Refining a minibinder against the rhodanese thiosulfate sulfurtransferase

The target was thiosulfate sulfurtransferase (rhodanese) from Enterobacteriaceae, and the binder was a 65-residue miniprotein. Every structure and binding outcome here came from computation, not experiment.

Target sequence: MSTSFFVAADWLAEHIDDPEIQIIDARMAPAGQEALRDMAAEYRAGHVPNALFFDIEALSDHTSPLPHMMPRAEAFAVAMRELGVCSDKHLVVYDEGNLFSAPRAWWMLRTFGVEKVSILAGGLEGWRRDETAAGTRDAGGGRRGIRRAVRSSTN

Starting design: MSELDKKFIYALLESLEDEIRERFPGPDFDEERYEELVKGLEKEFPGVDIKELVKEFLEEISKRR

Structure prediction before any mutation:
């Protein structure tokens, strides 16, 4: 991983089934749009493969009059256990690509002890754009012998 | 610092607006909590003047209402 907080969509696609990576969908409706957007429904309609839904709104500390205060450590730990997040894995967080919510999720995870957290550059929008391009050119992504074979060039 | 890294830091500050407002100067200012937040941010972003960025951020959001 470089000095950047980001990983590229191509890198994530190559590691999509790596058991040491957990992908976190941290999409959040912008303030004022909560009645218009159901992020859990959008997650169910489509997400990066293997992604877990990280509901920032539900995880915020609602004992404060402010809407987006950090959760208490114990509550966060319970939620992460229920979600299946392992603090010793490399977590890759994404939002739609607007950076509205992925940096917050990154901070929450770092603050509560996850040592390796990255952001998917371009978010879900960028991921889908790459899937469309790959679909027209690399639709048979399981064909290992194409284009100097990704495997051999990564050695 | 790359343009993407700077964009990330500003986006993070946007997402922490409520915590920053609670800690920044005003009738309810809590200097210790502000320093803890800033220290945490400085740890994650070495070489960045976090206090200056937070000051600029607060000035910017005050113009939004």
């Amino acid at each position: 991983m470089s000095t950047s907080f980001f990983v590229a969509a191509d890198w994530l696609a190559e590691h999509i089934d790596d058991p040491e990576i957990q992908i976190i969908d941290a999409r959040m409706a912008p303030a004022g749009q909560e009645a218009l957007r159901d992020m859990a429904a959008e997650y169910r309609a489509g997400h990066v493969p293997n992604a877990l839904f990280f509901d920032i709104e539900a995880l915020s500390d609602h004992t404060s009059p402010l809407p987006h205060m950090m959760p208490r450590a114990e509550a966060f730990a319970v939620a992460m256990r229920e979600l299946g997040v392992c603090s010793d894995k490399h977590l890759v967080v994404y939002d739609e690509g607007n950076l509205f919510s992925a940096p917050r999720a990154w901070w929450m995870l770092r603050t509560f002890g996850v040592e390796k957290v990255s952001i998917l550059a371009g978010g879900l929008e960028g991921w889908r754009r790459d899937e469309t391009a790959a679909g027209t050119r690399d639709a048979g992504g399981g064909r290992r012998g194409i284009r100097r074979a990704v495997r051999s060039s990564t050695n | 610092m790359s343009e993407l890294d700077k964009k990330f830091i500003y986006a993070l500050l946007e997402s922490l607006e409520d915590e920053i407002r609670e800690r920044f100067p005003g009738p309810d200012f809590d200097e210790e909590r502000y320093e803890e937040l800033v220290k945490g941010l400085e740890k994650e972003f070495p070489g960045v003047d976090i206090k200056e960025l937070v000051k600029e951020f607060l000035e910017e959001i005050s113009k939004r209402r």

In the starting model, the binder's first helix ran along the target. Its Phe8 nestled among target Phe5, Phe6, Pro103, Trp106 and Ile119, while its Leu12 and Leu16 met target Trp107. Farther along, binder Asp18 and Glu19 hydrogen-bonded to the backbone of a target loop. From the second helix, binder Glu44 formed a salt bridge with target Arg110, and just beyond it binder Phe45 rested on target Phe5 and Trp106.

Each design made two replacements in the running best, which was initially this starting binder.

1. The first design changed alanine 11 to glutamine and lysine 43 to tyrosine. The verdict was better predicted binding, so it became the running best. On the first helix, Gln11 lay against target Leu99 as alanine had, perhaps covering it more fully. On the second, Tyr43 grazed target Arg110, where lysine had made no lasting contact. Either replacement could have supplied the gain.

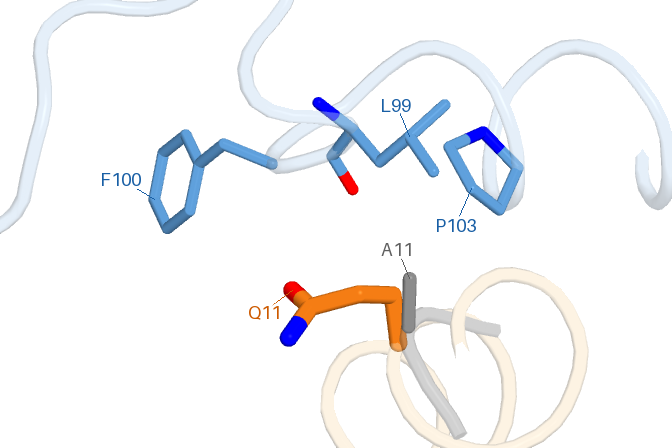
Alanine 11 to glutamine is shown near target Leu99, Phe100 and Pro103, with the old side chain gray, the new one orange and target residues blue. Only one of the repeated predictions is pictured each time, with dashes for its possible hydrogen bonds; some don't hold up in repeat predictions, and the text doesn't count them.

2. Next came leucine 4 to phenylalanine and glutamine 11 to tyrosine. Against the running best, the pair likely lost on binding. Binder Phe4 added target Thr3 to its contact with Phe6, and Tyr11 stayed on target Leu99. However, binder Lys7 left Leu99 and binder Leu16 left target Trp107, suggesting that the rings disturbed neighboring packing.

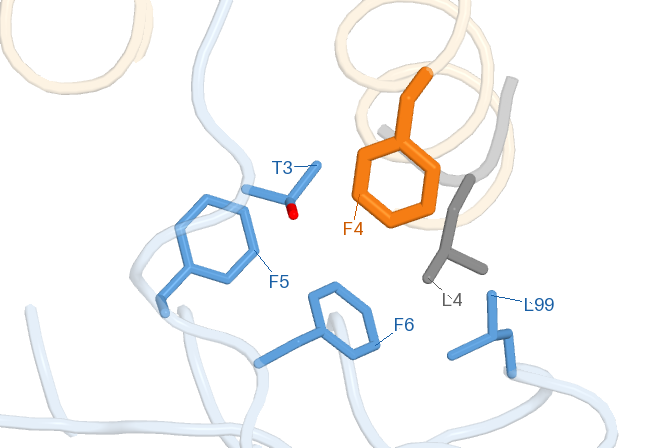
Leucine 4 to phenylalanine is shown beside target Thr3, Phe5, Phe6 and Leu99.

3. This design combined serine 15 to alanine with glutamate 44 to valine. It was expected to bind far less tightly than the running best. No reliable bound arrangement emerged. Binder Ser15 had touched target Arg104 and made a backbone hydrogen bond with it, while Glu44 had lain on target Trp106 and paired with Arg110. Short, uncharged valine could not form that salt bridge, a possible contributor.

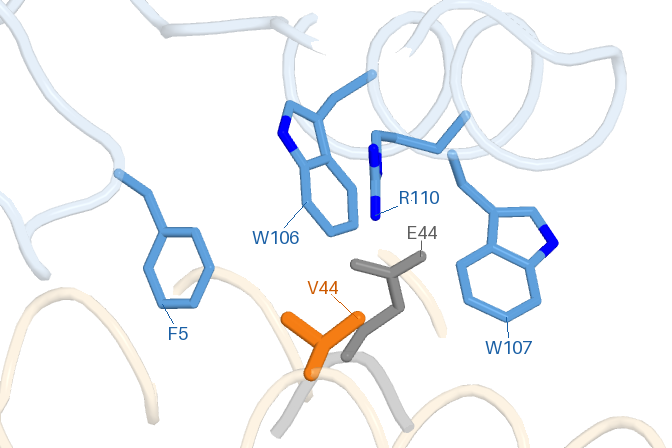
Glutamate 44 to valine is laid onto the earlier design's pose near target Trp106, Trp107 and Arg110.

4. The replacements here were glutamine 11 to isoleucine and glycine 40 to phenylalanine. According to the prediction, the variant bound far worse than the running best. Ile11 touched target Pro103 as well as Leu99. On the second helix, glycine had only brushed target Trp107, whereas Phe40 spread over Trp106, Trp107, Arg110 and Thr111. Binder Leu41 lost Trp107, so the ring may have displaced useful packing.

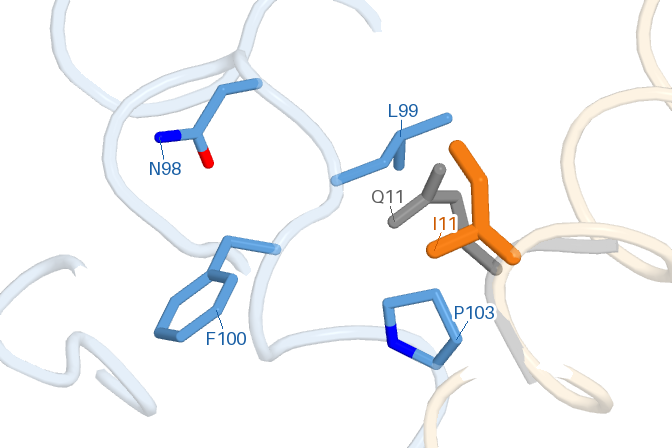
Glutamine 11 to isoleucine is shown beside target Asn98, Leu99, Phe100 and Pro103.

5. This design took lysine 7 to tryptophan and aspartate 18 to valine. The upshot was worse predicted binding. Trp7 kept lysine's contact with target Leu99, but binder Gln11 lost its own. Asp18 had touched target Leu66 and Pro67 and hydrogen-bonded to the His68 backbone. Valine, with no polar side-chain atoms, kept only Pro67. Both losses plausibly mattered.

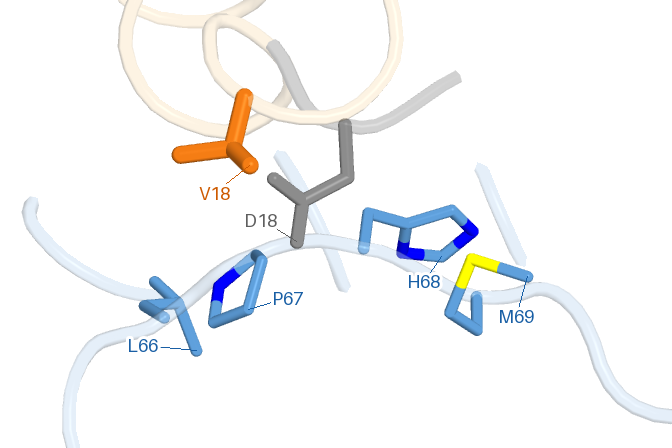
Aspartate 18 to valine is shown against target Leu66, Pro67, His68 and Met69.

6. Serine 15 to alanine returned, now with glutamate 44 to lysine. Compared with the running best, this likely lost on binding. Ala15 retained serine's contacts with target Arg104, including the backbone hydrogen bond. Lys44 lay across target Trp106, Trp107, Arg110 and Thr111, but its positive charge ruled out the salt bridge. Design 3 differed only in having valine here and suffered a larger drop, suggesting that a long side chain partly compensated through packing.

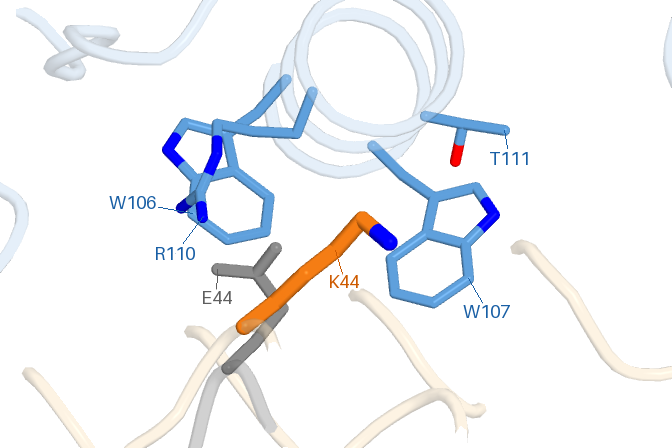
Glutamate 44 to lysine is shown with target Trp106, Trp107, Arg110 and Thr111.

7. Glutamate 19 to aspartate was paired with arginine 23 to leucine, both on the first helix. The variant was expected to bind more tightly and became the running best. Asp19 preserved the contacts with target Met69 and Met70 and the hydrogen bond to the Met70 backbone. Neither residue at position 23 engaged the target consistently. Binder Leu16, Asp18 and Glu22 gained contacts with target Met70, His68 and Leu66, respectively. The shorter acid may have drawn the helix closer, though its effect was not isolated.

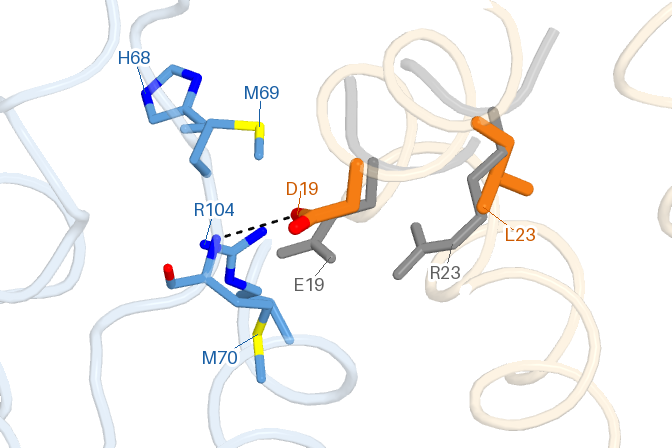
Glutamate 19 to aspartate and arginine 23 to leucine are shown with target His68, Met69, Met70 and Arg104.

8. The next design changed lysine 7 to tyrosine and glutamine 11 to glutamate. The prediction had it binding worse than the running best. Tyr7 stayed on target Leu99, but Glu11 merely skimmed Leu99 and Pro103, perhaps because a charge suited that nonpolar patch poorly. Binder Asp5 also lost target Phe5, and binder Phe8 lost target Phe6.

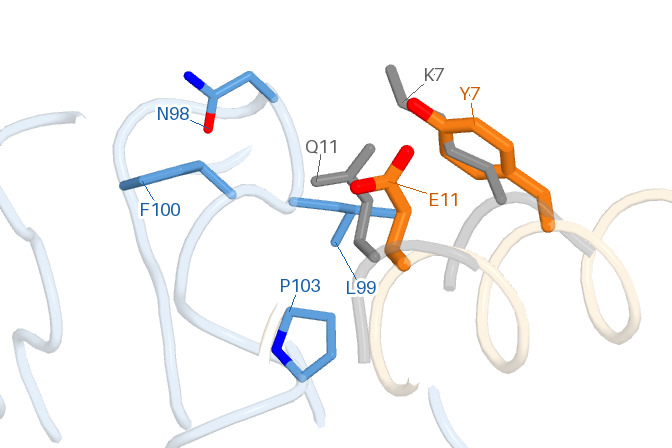
Glutamine 11 to glutamate and lysine 7 to tyrosine are shown near target Leu99, Phe100 and Pro103.

9. Glutamate 22 to aspartate came with phenylalanine 45 to valine. The result was weaker predicted binding. Both side chains shrank and lost a partner: Asp22 kept target Met69 but not Leu66, and Val45 kept target Phe5 but not Trp106. A new salt bridge between binder Asp19 and target Arg104 apparently did not make up for the lost reach.

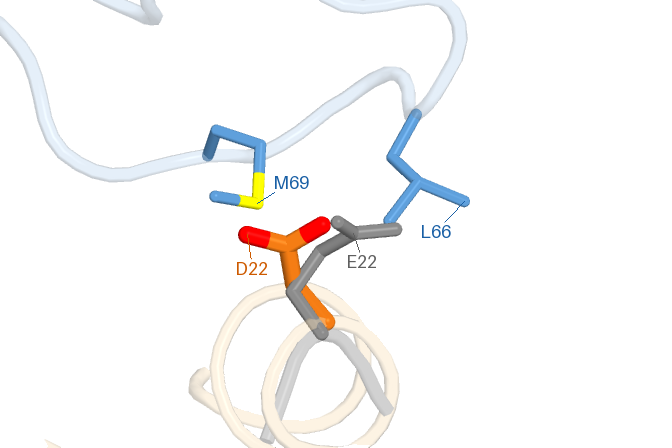
Glutamate 22 to aspartate is shown beside target Leu66 and Met69.

10. This design carried leucine 16 to valine and glutamate 44 to aspartate. Against the running best, it likely lost heavily on binding. The model could not place it with confidence. Binder Leu16 had spanned target Met70 and Trp107, and Glu44 had reached target Arg110. Each replacement kept the chemical character but was one carbon shorter, so length may have mattered at either site.

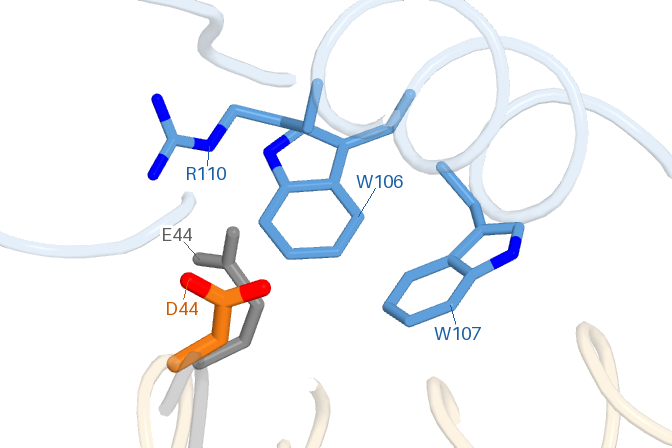
Glutamate 44 to aspartate is overlaid on the earlier design's pose near target Trp106, Trp107 and Arg110.

11. Phenylalanine 8 to methionine was combined with isoleucine 9 to leucine. The variant was expected to bind more tightly than the running best, and it took over that role. Like phenylalanine, Met8 touched target Phe5, Phe6, Pro103, Trp106 and Ile119. Position 9 had no persistent target contact before or after, so the contacts did not explain the gain. Flexible methionine may have fitted the pocket more easily, or leucine may have favored the helix.

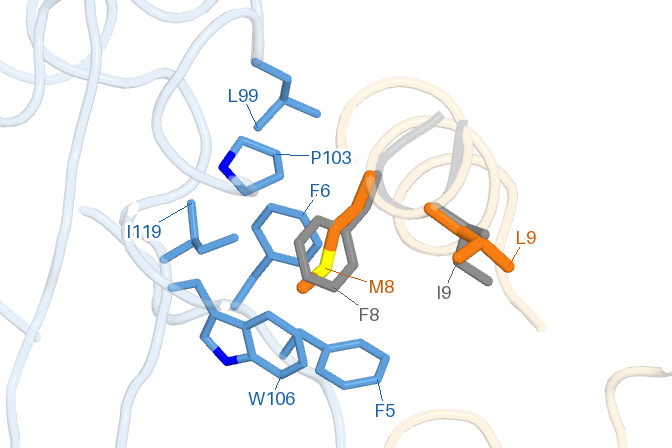
Phenylalanine 8 to methionine and isoleucine 9 to leucine are shown with target Phe5, Phe6, Pro103, Trp106 and Ile119.

12. Next were leucine 12 to methionine and arginine 33 to aspartate. According to the prediction, binding was far worse than for the running best. The binder's placement became uncertain. Leu12 had sat against target Pro103 and Trp107, while Arg33, on the second helix, had only grazed target Met69. Altered packing in the middle of the interface or the charge reversal could have been responsible.

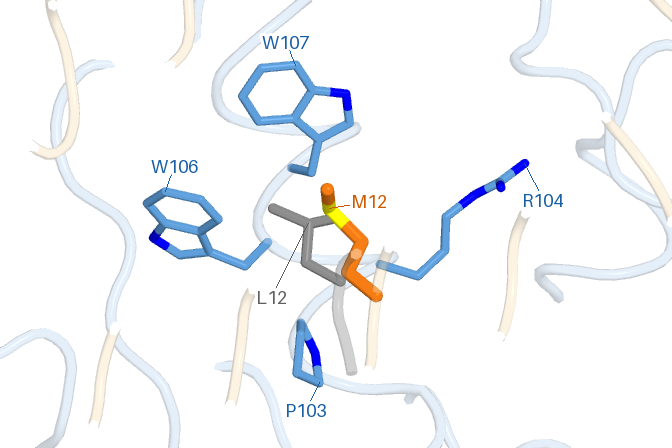
Leucine 12 to methionine is laid onto the earlier design's pose among target Pro103, Arg104, Trp106 and Trp107.

13. This design changed leucine 16 to alanine and leucine 37 to lysine. The bottom line was far worse predicted binding. No dependable complex was found. Alanine probably could not bridge target Met70 and Trp107 as leucine had. Leu37, on the second helix, had just brushed Trp107, and a charge there may have upset the binder's own packing.

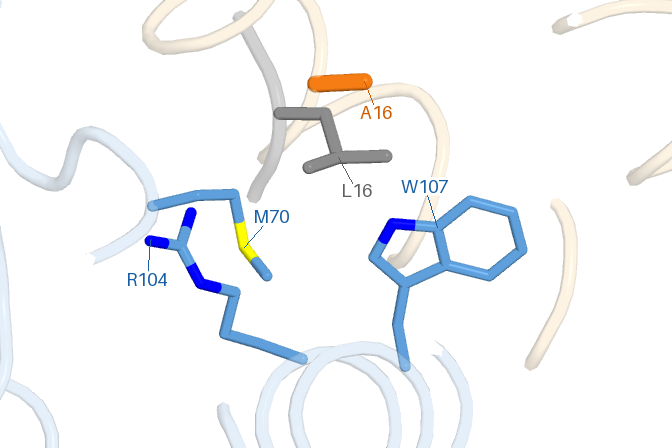
Leucine 16 to alanine is shown near target Met70, Arg104 and Trp107.

14. Aspartate 19 to alanine was tried with glutamate 44 to asparagine. Against the running best, the pair likely lost by a wide margin. The model settled on no trustworthy pose. Two acids had gone at once, one hydrogen-bonded to the target Met70 backbone and the other paired with target Arg110, plausibly loosening both helices.

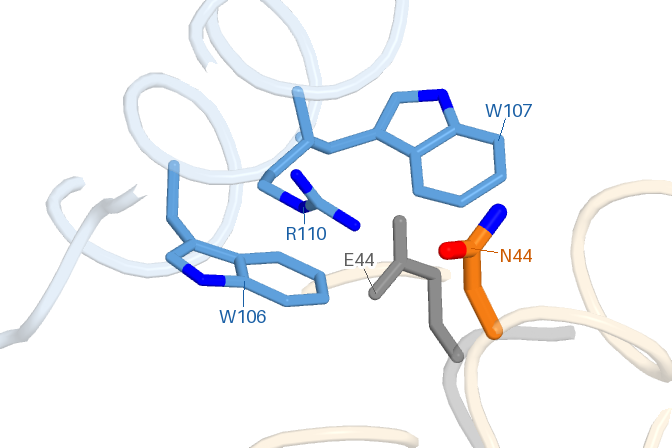
Glutamate 44 to asparagine is placed on the earlier design's pose near target Trp106, Trp107 and Arg110.

15. The replacements were methionine 8 to arginine and aspartate 19 to isoleucine. This variant was expected to bind far less tightly than the running best. Its position on the target was unresolved. Arginine would have brought a charge into the hydrophobic pocket around target Phe5 and Trp106, and isoleucine's side chain could not hydrogen-bond to the target Met70 backbone. Either could have been costly.

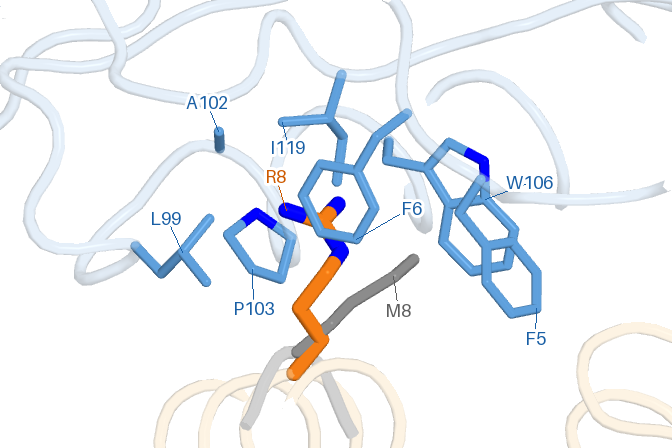
Methionine 8 to arginine is overlaid on the earlier design's pose among target Phe5, Phe6, Pro103, Trp106 and Ile119.

16. This design joined leucine 12 to tyrosine with leucine 16 to isoleucine. The prediction put its binding far below that of the running best. No convincing docked structure resulted. Both leucines had lain on target Trp107. Tyrosine's bulk or isoleucine's branching near the backbone may have spoiled a fit that depended on shape as well as hydrophobicity.

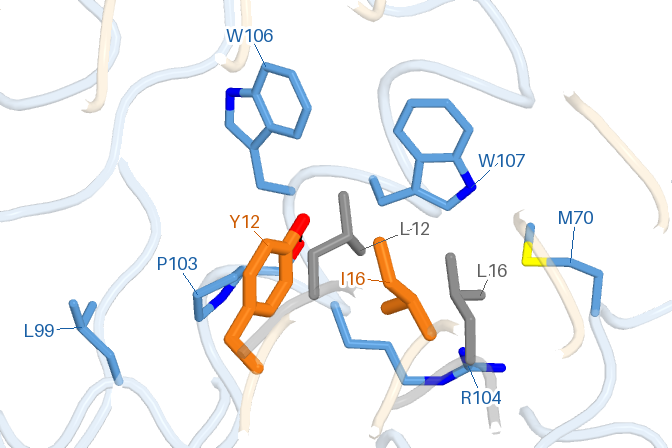
Leucine 12 to tyrosine and leucine 16 to isoleucine are shown with target Met70, Pro103, Arg104 and Trp107.

17. Glycine 40 to phenylalanine reappeared, with phenylalanine 45 to serine. The outcome was far worse predicted binding. Phe40 again covered target Trp106, Trp107, Arg110 and Thr111, while Ser45 lost target Trp106 and scarcely reached Phe5. Binder Asp5 gained hydrogen bonds to target Ser4 and Phe5, but binder Asp18 lost its bond to target His68. The binder may have tilted away from that loop.

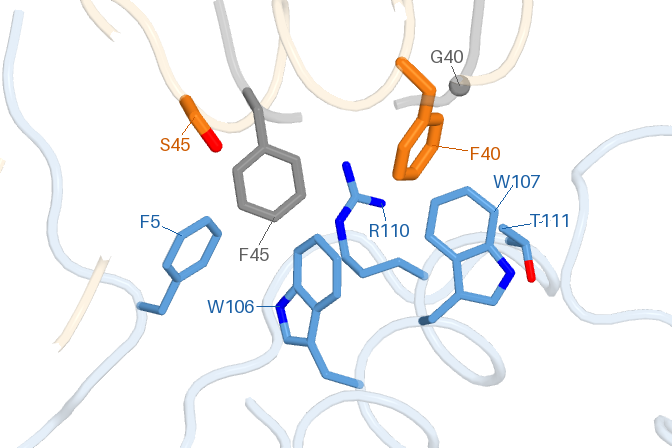
Glycine 40 to phenylalanine and phenylalanine 45 to serine are shown with target Phe5, Trp106, Trp107 and Arg110.

18. Aspartate 5 to glutamate accompanied phenylalanine 45 to threonine. Measured against the running best in the model, the pair likely lost badly on binding. Binder Glu5 touched target Phe5 just as aspartate had, but Thr45 held neither target Phe5 nor Trp106. Despite some new contacts, binder Asp18 released target His68 and binder Leu41 left Trp107. The missing ring seemed the likelier cause.

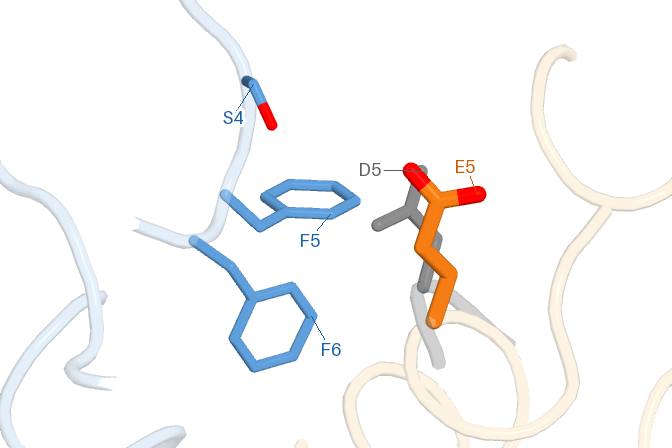
Aspartate 5 to glutamate is shown beside target Ser4, Phe5 and Phe6.

19. This design changed glutamine 11 to leucine and leucine 41 to proline. It was expected to bind much less tightly than the running best. Leu11 stayed on target Leu99, but Pro41 touched target Arg110 instead of Trp107. The binder shifted, gaining contacts near the target's N-terminus while losing Leu16's contact with target Met70 and Asp18's bond to target His68. Proline lacks the backbone hydrogen a helix needs and may have distorted the second helix.

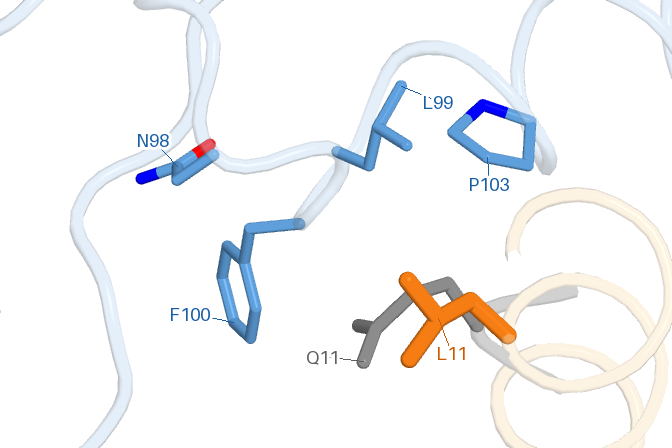
Glutamine 11 to leucine is shown near target Asn98, Leu99, Phe100 and Pro103.

The overall best was design 11, which also carried the replacements from designs 1 and 7. It differed from the start at Met8, Leu9, Gln11, Asp19, Leu23 and Tyr43. It was predicted to bind far better than the starting design, with a confidently modelled interface.

Final design: MSELDKKMLYQLLESLEDDIRELFPGPDFDEERYEELVKGLEYEFPGVDIKELVKEFLEEISKRR

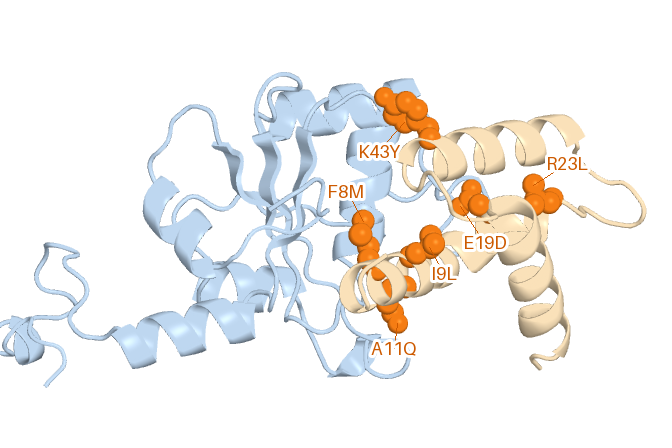
The whole final complex is shown with the target pale blue, the binder pale orange and the side chains that differ from the start as orange spheres.

Because replacements came in pairs, the lessons for single positions remain inferences. The predictions favored a hydrophobic center: methionine at binder position 8 in the pocket around target Phe5 and Trp106, leucines at 12, 16 and 41 against target Trp107, and phenylalanine at 45 across target Phe5 and Trp106. Around it, they favored aspartates at binder positions 18 and 19 to hydrogen-bond with the backbone of target His68 and Met70, a long acid at 44 to reach target Arg110, and glutamine at 11 beside target Leu99.

They disfavored designs with a charge at binder position 8, reshaped leucines at 12 or 16, a smaller residue at 45, a bulky ring at 40 or proline at 41. Extra contacts alone did not improve predicted binding, and the favored designs kept both the hydrophobic packing and its polar anchors intact.